The target is transcription elongation factor GreA from Katanobacteria.

Target sequence: MFYFLEEDLKDLESRITKLRSELEITAKSIGQNGGGEGAWHDNFAFEEAHRQYALNAKRVSNLQEIREHAQLFDPDTDIGIVQLGKSVTIVEEGSGETQTFQIGSYMIVSNSRDAVSYAAPLAQLISGATIGEVREGVIGGSLKRYKVVKIE

Starting binder sequence: SQEEIDELEFKLVGSANLSSWQMVQEAKKLGISKETEKEVRKAVSGFYELMIDPINALIDILRAQ

Predicted starting complex, target first:
Amino acid sequence: MFYFLEEDLKDLESRITKLRSELEITAKSIGQNGGGEGAWHDNFAFEEAHRQYALNAKRVSNLQEIREHAQLFDPDTDIGIVQLGKSVTIVEEGSGETQTFQIGSYMIVSNSRDAVSYAAPLAQLISGATIGEVREGVIGGSLKRYKVVKIE
Amino acid sequence: SQEEIDELEFKLVGSANLSSWQMVQEAKKLGISKETEKEVRKAVSGFYELMIDPINALIDILRAQ
Repeated sequence: MFYFLEEDLKDLESRITKLRSELEITAKSIGQNGGGEGAWHDNFAFEEAHRQYALNAKRVSNLQEIREHAQLFDPDTDIGIVQLGKSVTIVEEGSGETQTFQIGSYMIVSNSRDAVSYAAPLAQLISGATIGEVREGVIGGSLKRYKVVKIE
Repeated sequence: SQEEIDELEFKLVGSANLSSWQMVQEAKKLGISKETEKEVRKAVSGFYELMIDPINALIDILRAQ
């Protein structure tokens, strides 16, 4: 089961539609070059078109499976915890670096906002934390410490 | 086990997203314009989608055992 915010689920659906359209274009290109005047003169070009079709078909299949197991999530705005749908601000101890991002859906196909999937190691580390809480864990092979300073 | 493979898939997909977001944040530290940021976000979205392909392939191999 994969949890989604409504906007991200719509984006996923749009991406699937776009990829299906690209599959139709690739399939038409293979058929036109395979059957007409100016047929495939180069086995490499024919093999590349088939490789691209197979790659795109696999992408569609994988995204469709995610969509089929997707569930809309409605965050509880009355609870002041880090959770899917909330925007958080954290400070990394040591570096002092401050980062602000939304805890986003399982898969975020649009990169139009600062959102980190709830599946991401950083989001997992701070999940359920309240303002002022410090979370420590290994991320990217390094020990990291983060303090949650804002939850919206 | 299948549960371990599902947990690995979850972790790898999440890690790919985090890496993509961090790329955008590092670029923003250079003081880029909002127009340049849009181009960076578009390029990073292409990288994220490319990362999903090898993750899917890896998971398929593990599930076939």

Nothing here has been measured: all structures and outcomes are computed predictions.

In the first trial, the binder takes methionine in place of Asn17, glutamine in place of Trp21 and methionine in place of Lys29, which appears to impair predicted binding severely. In the starting design, Asn17 hydrogen-bonds to the backbone of target Ser117, Trp21 lies against target Gln99, Phe101, Asp114 and Val116, and Lys29 forms a salt bridge with target Glu97. The variant cannot be placed reliably, and no single substitution can be blamed. The starting design remains the template, the best design so far, on which each trial builds.

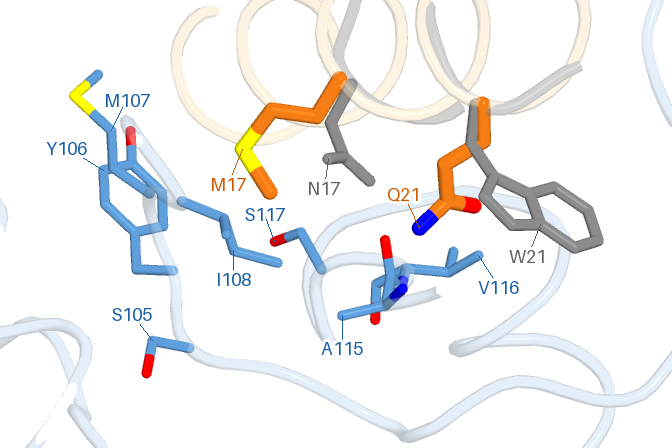
Glutamine in place of Trp21 and methionine in place of Asn17, overlaid on the earlier pose near target Val116 and Ser117, with old side chains gray, new ones orange and target residues blue. Only one of the repeated predictions is pictured each time, with dashes for its possible hydrogen bonds; the description keeps to bonds found in a majority of the models.

The binder with asparagine in place of Trp21 is predicted to underperform the template by a wide margin. Of the tryptophan's partners, asparagine keeps only target Val116, and the hydrogen bond to target Asp114 is gone. A short, polar side chain probably cannot cover the nonpolar surface around target Phe101.

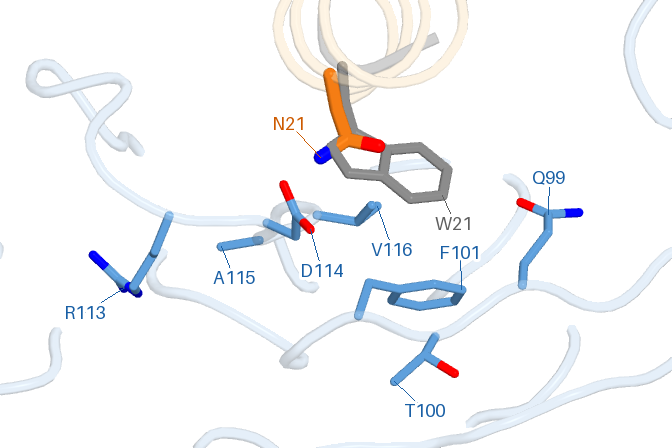
Asparagine in place of Trp21, with target Gln99, Phe101, Asp114 and Val116.

Should the binder carry lysine in place of Arg41, phenylalanine in place of Tyr48 and serine in place of Asp60, its predicted affinity falls sharply. Arg41 hydrogen-bonds to target Asn111 and the backbone of Arg113, and pairs with target Asp114, whereas lysine merely rests against Asn111. Ser60 loses the salt bridge to target Lys58, while Phe48 settles against target Met107. Either polar loss could account for the drop.

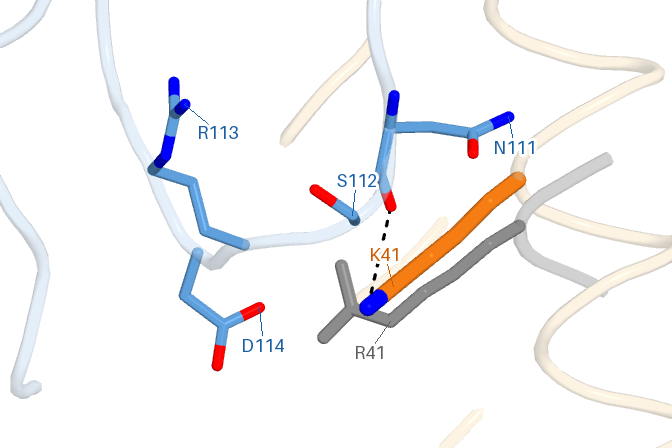
Lysine in place of Arg41, beside target Asn111 through Asp114.

The variant with lysine in place of Gln25 is modelled as a worse binder than the template. It trades a hydrogen bond to target Asp114 for a salt bridge with target Glu97 and contact with Gln99, and binder Arg41 loses its backbone hydrogen bond to target Asn111. The new charge pair seems to be worth less than the bonds given up.

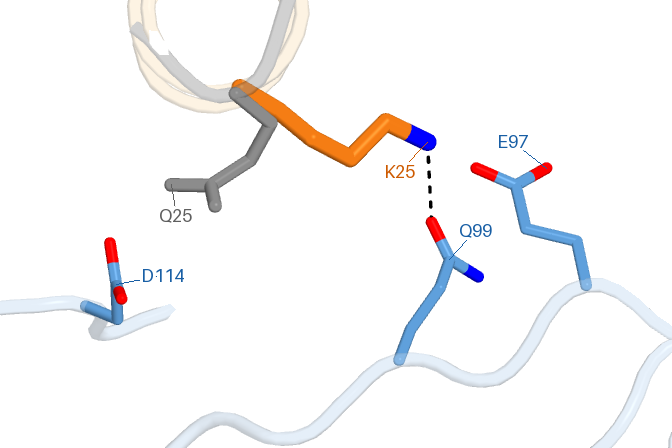
Lysine in place of Gln25, with target Glu97, Gln99 and Asp114.

With tryptophan in place of Ser15 and leucine in place of both Arg41 and Ser45, the binder is expected to bind far less tightly than the template. Ser15 only grazes target Pro121, and Ser45 likewise target Val109 and Asn111. The variant has no dependable placement. Leucine cannot supply arginine's polar bonds, and the enlarged side chains may crowd the target, but these effects cannot be separated.

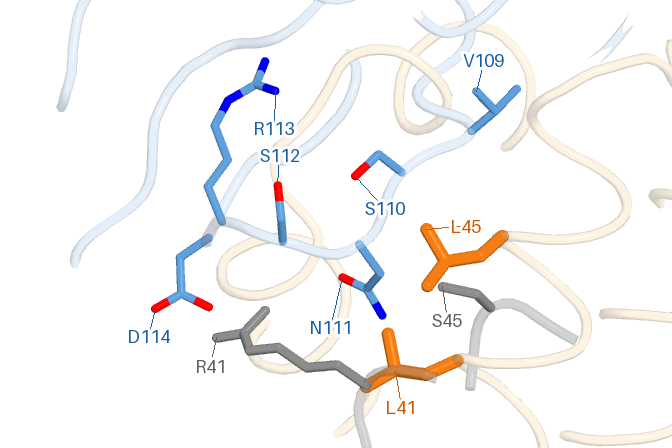
Leucine in place of Arg41 and Ser45, overlaid on the earlier pose beside target Val109 through Asp114.

What asparagine in place of Asp53 produces is weaker predicted binding. The neutral amide still touches target Arg59 and gains hydrogen bonds to target Asn62 and the backbone of Leu55, but the salt bridge to Arg59 disappears. Losing that pairing may be part of the cost.

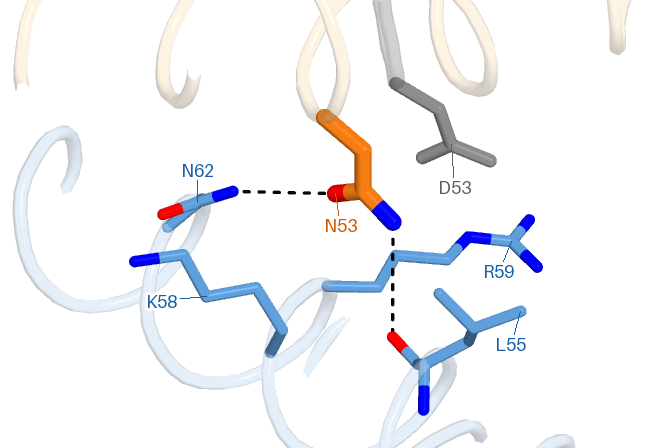
Asparagine in place of Asp53, with target Leu55, Lys58, Arg59 and Asn62.

Phenylalanine in place of Ile52 appears to improve modelled binding. Isoleucine hardly reaches target Met107, whereas the ring lies against it, and binder Tyr48 gains a hydrogen bond to the backbone of target Ile108. Closer nonpolar contact with the flexible methionine is a likely reason. This variant becomes the template.

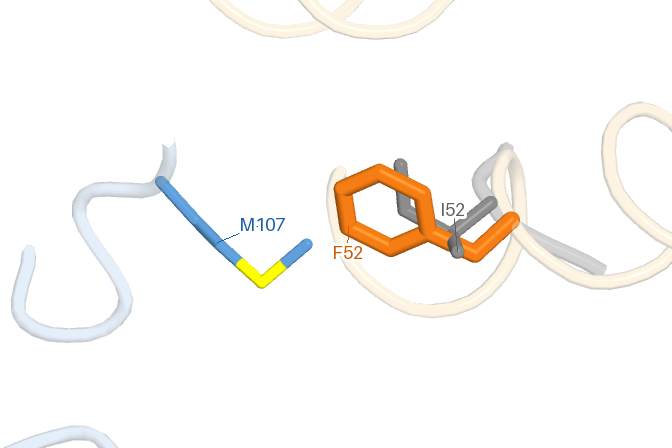
Phenylalanine in place of Ile52, beside target Met107.

The binder with tyrosine in place of Asn17 falls far short of the template in the predictions. Asparagine sits against target Val116 and Ser117 and hydrogen-bonds to the Ser117 backbone. With tyrosine, no trustworthy complex emerges, perhaps because the ring is too large for a site so close to the target's main chain.

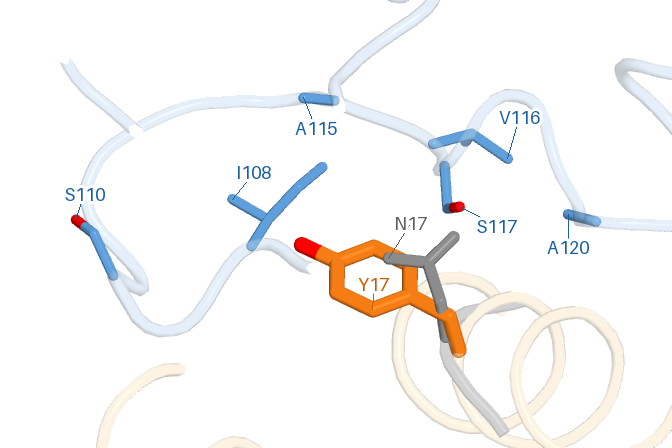
Tyrosine in place of Asn17, near target Ala115, Val116 and Ser117.

Should the binder carry glutamine in place of Arg41, its computed affinity falls. Glutamine only brushes target Asn111, giving up the hydrogen bonds to it and the salt bridge to target Asp114, and binder Trp21 also loses contact with Asp114. Made alone, this substitution suggests that the target's loop favors arginine's long reach and charged, hydrogen-bonding tip.

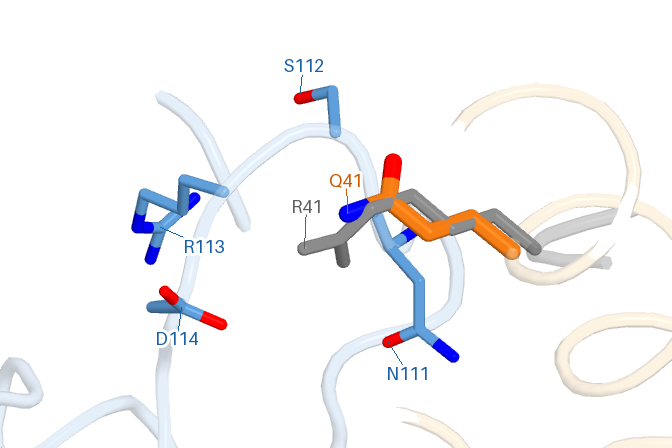
Glutamine in place of Arg41, beside target Asn111 through Asp114.

The variant with leucine in place of Phe52 is predicted to be about as good a binder as the template. Leucine also lies against target Met107, while binder Tyr48 exchanges its hydrogen bond to target Ile108 for contact with Met107. A nonpolar side chain shaped to reach the methionine seems sufficient, aromatic or not. The template keeps Phe52.

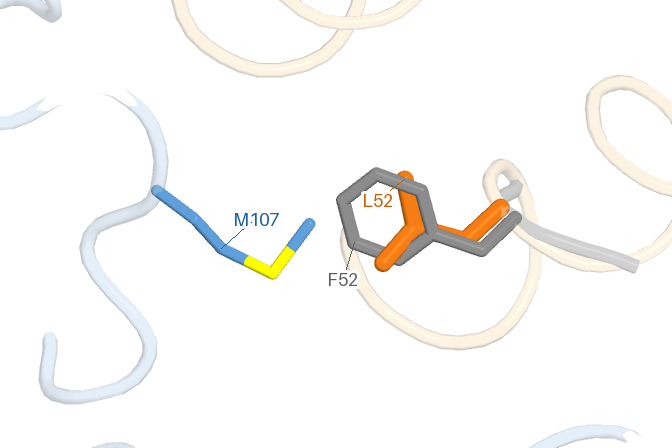
Leucine in place of Phe52, beside target Met107.

With glutamate in place of Asp53, the binder is modelled to bind less tightly than the template. Both residues form a salt bridge with target Arg59, so the contacts do not explain the decline. Together with the asparagine result, it suggests that both charge and length matter here.

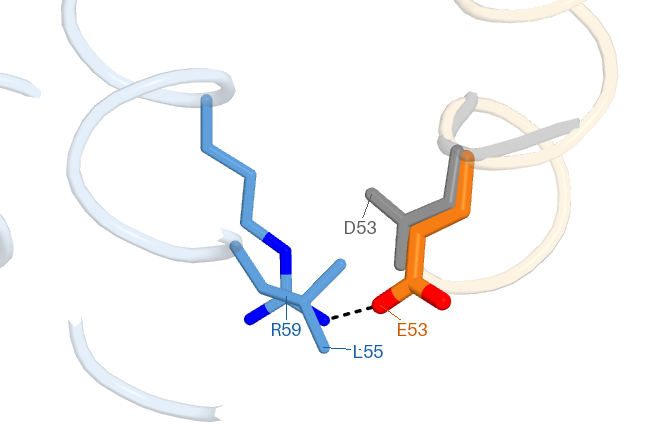
Glutamate in place of Asp53, with target Leu55 and Arg59.

What lysine in place of Leu18 produces is much weaker predicted binding. Leucine nestles against target Pro121 and Leu122. Lysine keeps Leu122 but leaves Pro121 for target Val116 and Ala120. This puts a charge among nonpolar residues with no acidic partner, which is probably costly.

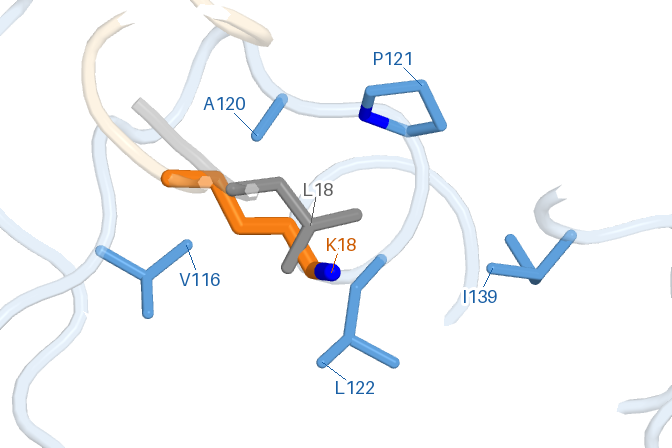
Lysine in place of Leu18, with target Val116, Ala120, Pro121, Leu122 and Ile139.

Serine in place of Asn17, leucine in place of Trp21 and aspartate in place of Asn56 together appear to have little effect on predicted binding. Ser17 preserves the hydrogen bond to the backbone of target Ser117. Leu21 loses target Gln99 but still touches Phe101, Asp114 and Val116, and Asp56 adds a hydrogen bond to target Asn62. Gains and losses may cancel, and the template is unchanged.

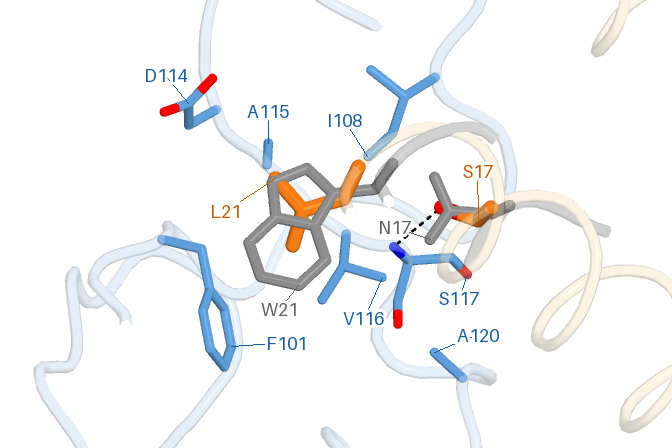
Leucine in place of Trp21 and serine in place of Asn17, with target Phe101, Asp114, Val116 and Ser117.

The binder with lysine in place of Glu9, alanine in place of Arg41 and tryptophan in place of Tyr48 is expected to underperform the template badly. In the template, Glu9 just skims target Tyr106 and Tyr48 hydrogen-bonds to the backbone of target Ile108. The variant's position is too uncertain to read contacts from. Removing Arg41's polar bonds is a plausible cause, though the other substitutions may contribute.

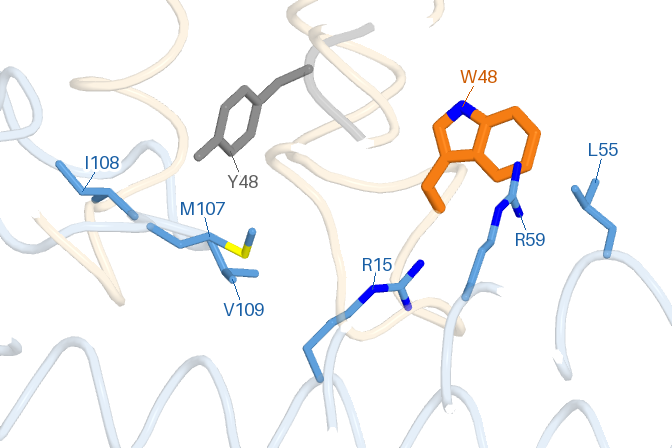
Tryptophan in place of Tyr48, overlaid on the earlier pose near target Met107, Ile108 and Val109.

Should the binder carry tyrosine in place of Trp21, its predicted affinity rises. Tyrosine keeps the contacts with target Phe101, Asp114 and Val116 and turns a simple contact with target Gln99 into a hydrogen bond. Binder Tyr48 also settles against target Ile108. A ring with a polar tip seems well suited to this nonpolar patch and its polar rim. This variant becomes the template.

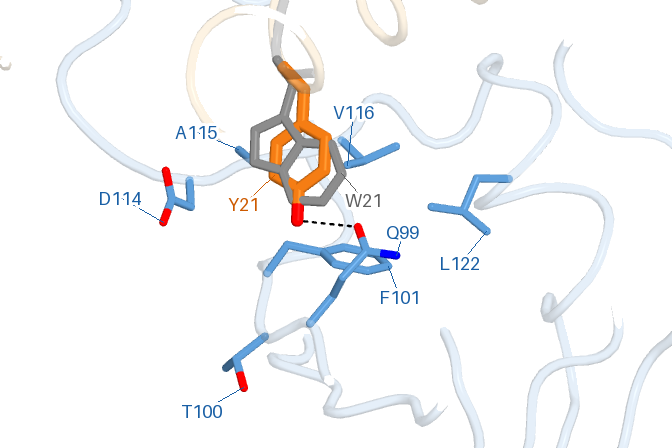
Tyrosine in place of Trp21, with target Gln99, Phe101, Asp114 and Val116.

The variant with alanine in place of Val13, lysine in place of Tyr48 and leucine in place of Phe52 is modelled as a far worse binder than the template. In the template, these positions touch target Tyr106, Ile108 and Met107, respectively; the variant cannot be positioned with any certainty. Leu52 is tolerated alone in the earlier trial, so suspicion falls more on shrinking Val13 or putting a charge at position 48.

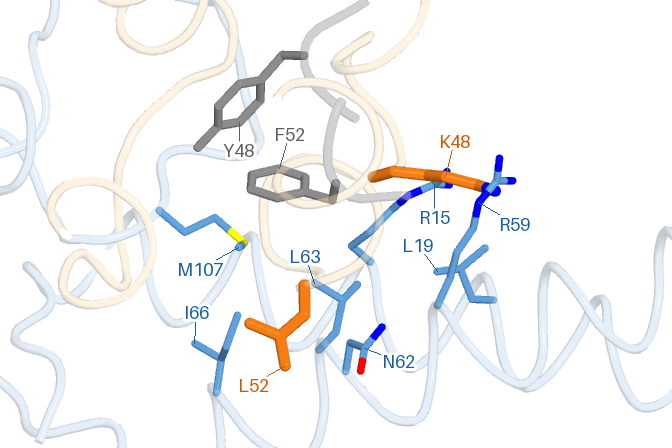
Lysine in place of Tyr48 and leucine in place of Phe52, overlaid on the earlier pose near target Arg59, Leu63 and Met107.

With leucine in place of Gly14, asparagine in place of Lys28 and alanine in place of Arg41, the binder is predicted to bind far less tightly than the template. Gly14 lightly touches target Ala119, Ala120 and Pro121, where leucine may lack room. The other substitutions remove the charges that pair with target Asp114. No credible arrangement results, and the causes remain entangled.

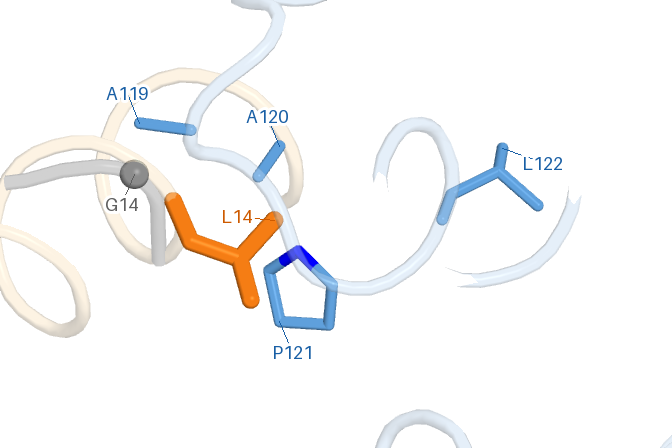
Leucine in place of Gly14, overlaid on the earlier pose beside target Ala119 through Leu122.

What serine in place of Asn17 and alanine in place of both Ser45 and Pro54 produce is tighter predicted binding. Ser17 keeps the hydrogen bond to the backbone of target Ser117, Ala45 remains at the fringe of the interface, and position 54 still makes no lasting contact. Elsewhere, binder Glu49 gains a salt bridge with target Arg59 and Phe52 reaches target Asn62, while Tyr48 leaves target Ile108. Removing a proline may regularize the binder's second helix, but no substitution can be credited alone. All are carried forward.

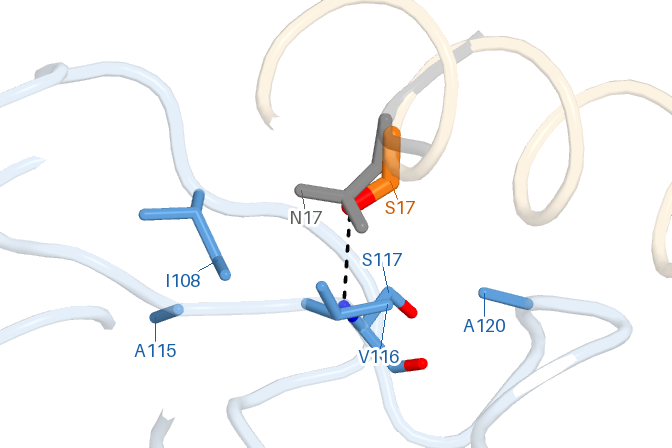
Serine in place of Asn17, near target Ala115, Val116 and Ser117.

This last variant is the best overall, carrying Ser17, Tyr21, Ala45, Phe52 and Ala54. It is predicted to bind far better than the starting design, with a confidently modelled interface.

Final binder sequence: SQEEIDELEFKLVGSASLSSYQMVQEAKKLGISKETEKEVRKAVAGFYELMFDAINALIDILRAQ

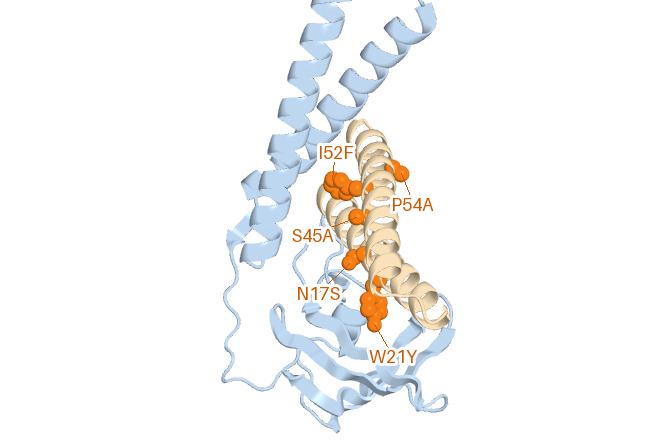
The whole final complex, with the target pale blue, the binder pale orange and side chains that differ from the start as orange spheres.

On the binder's first helix, the predictions favor a small polar residue at 17 to bond with the backbone of target Ser117, leucine at 18 against target Pro121 and Leu122, tyrosine at 21 to cover target Phe101 and Val116 while bonding to Gln99, and glutamine at 25 toward target Asp114. On the second helix, they favor arginine at 41 for the target loop from Asn111 to Asp114, phenylalanine or leucine at 52 against target Met107, and aspartate at 53 opposite target Arg59.

Other positions contribute contacts without having been tested alone. Binder Phe10 and Val13 lie against target Tyr106, and Tyr48 against target Met107. Binder Lys28, Lys29, Glu49 and Asp60 pair with target Asp114, Glu97, Arg15 and Lys58, respectively.

The predictions argue against a bulky ring at 17, lysine at 18 or 25, a short polar side chain at 21, replacing Arg41, and neutralizing or lengthening Asp53.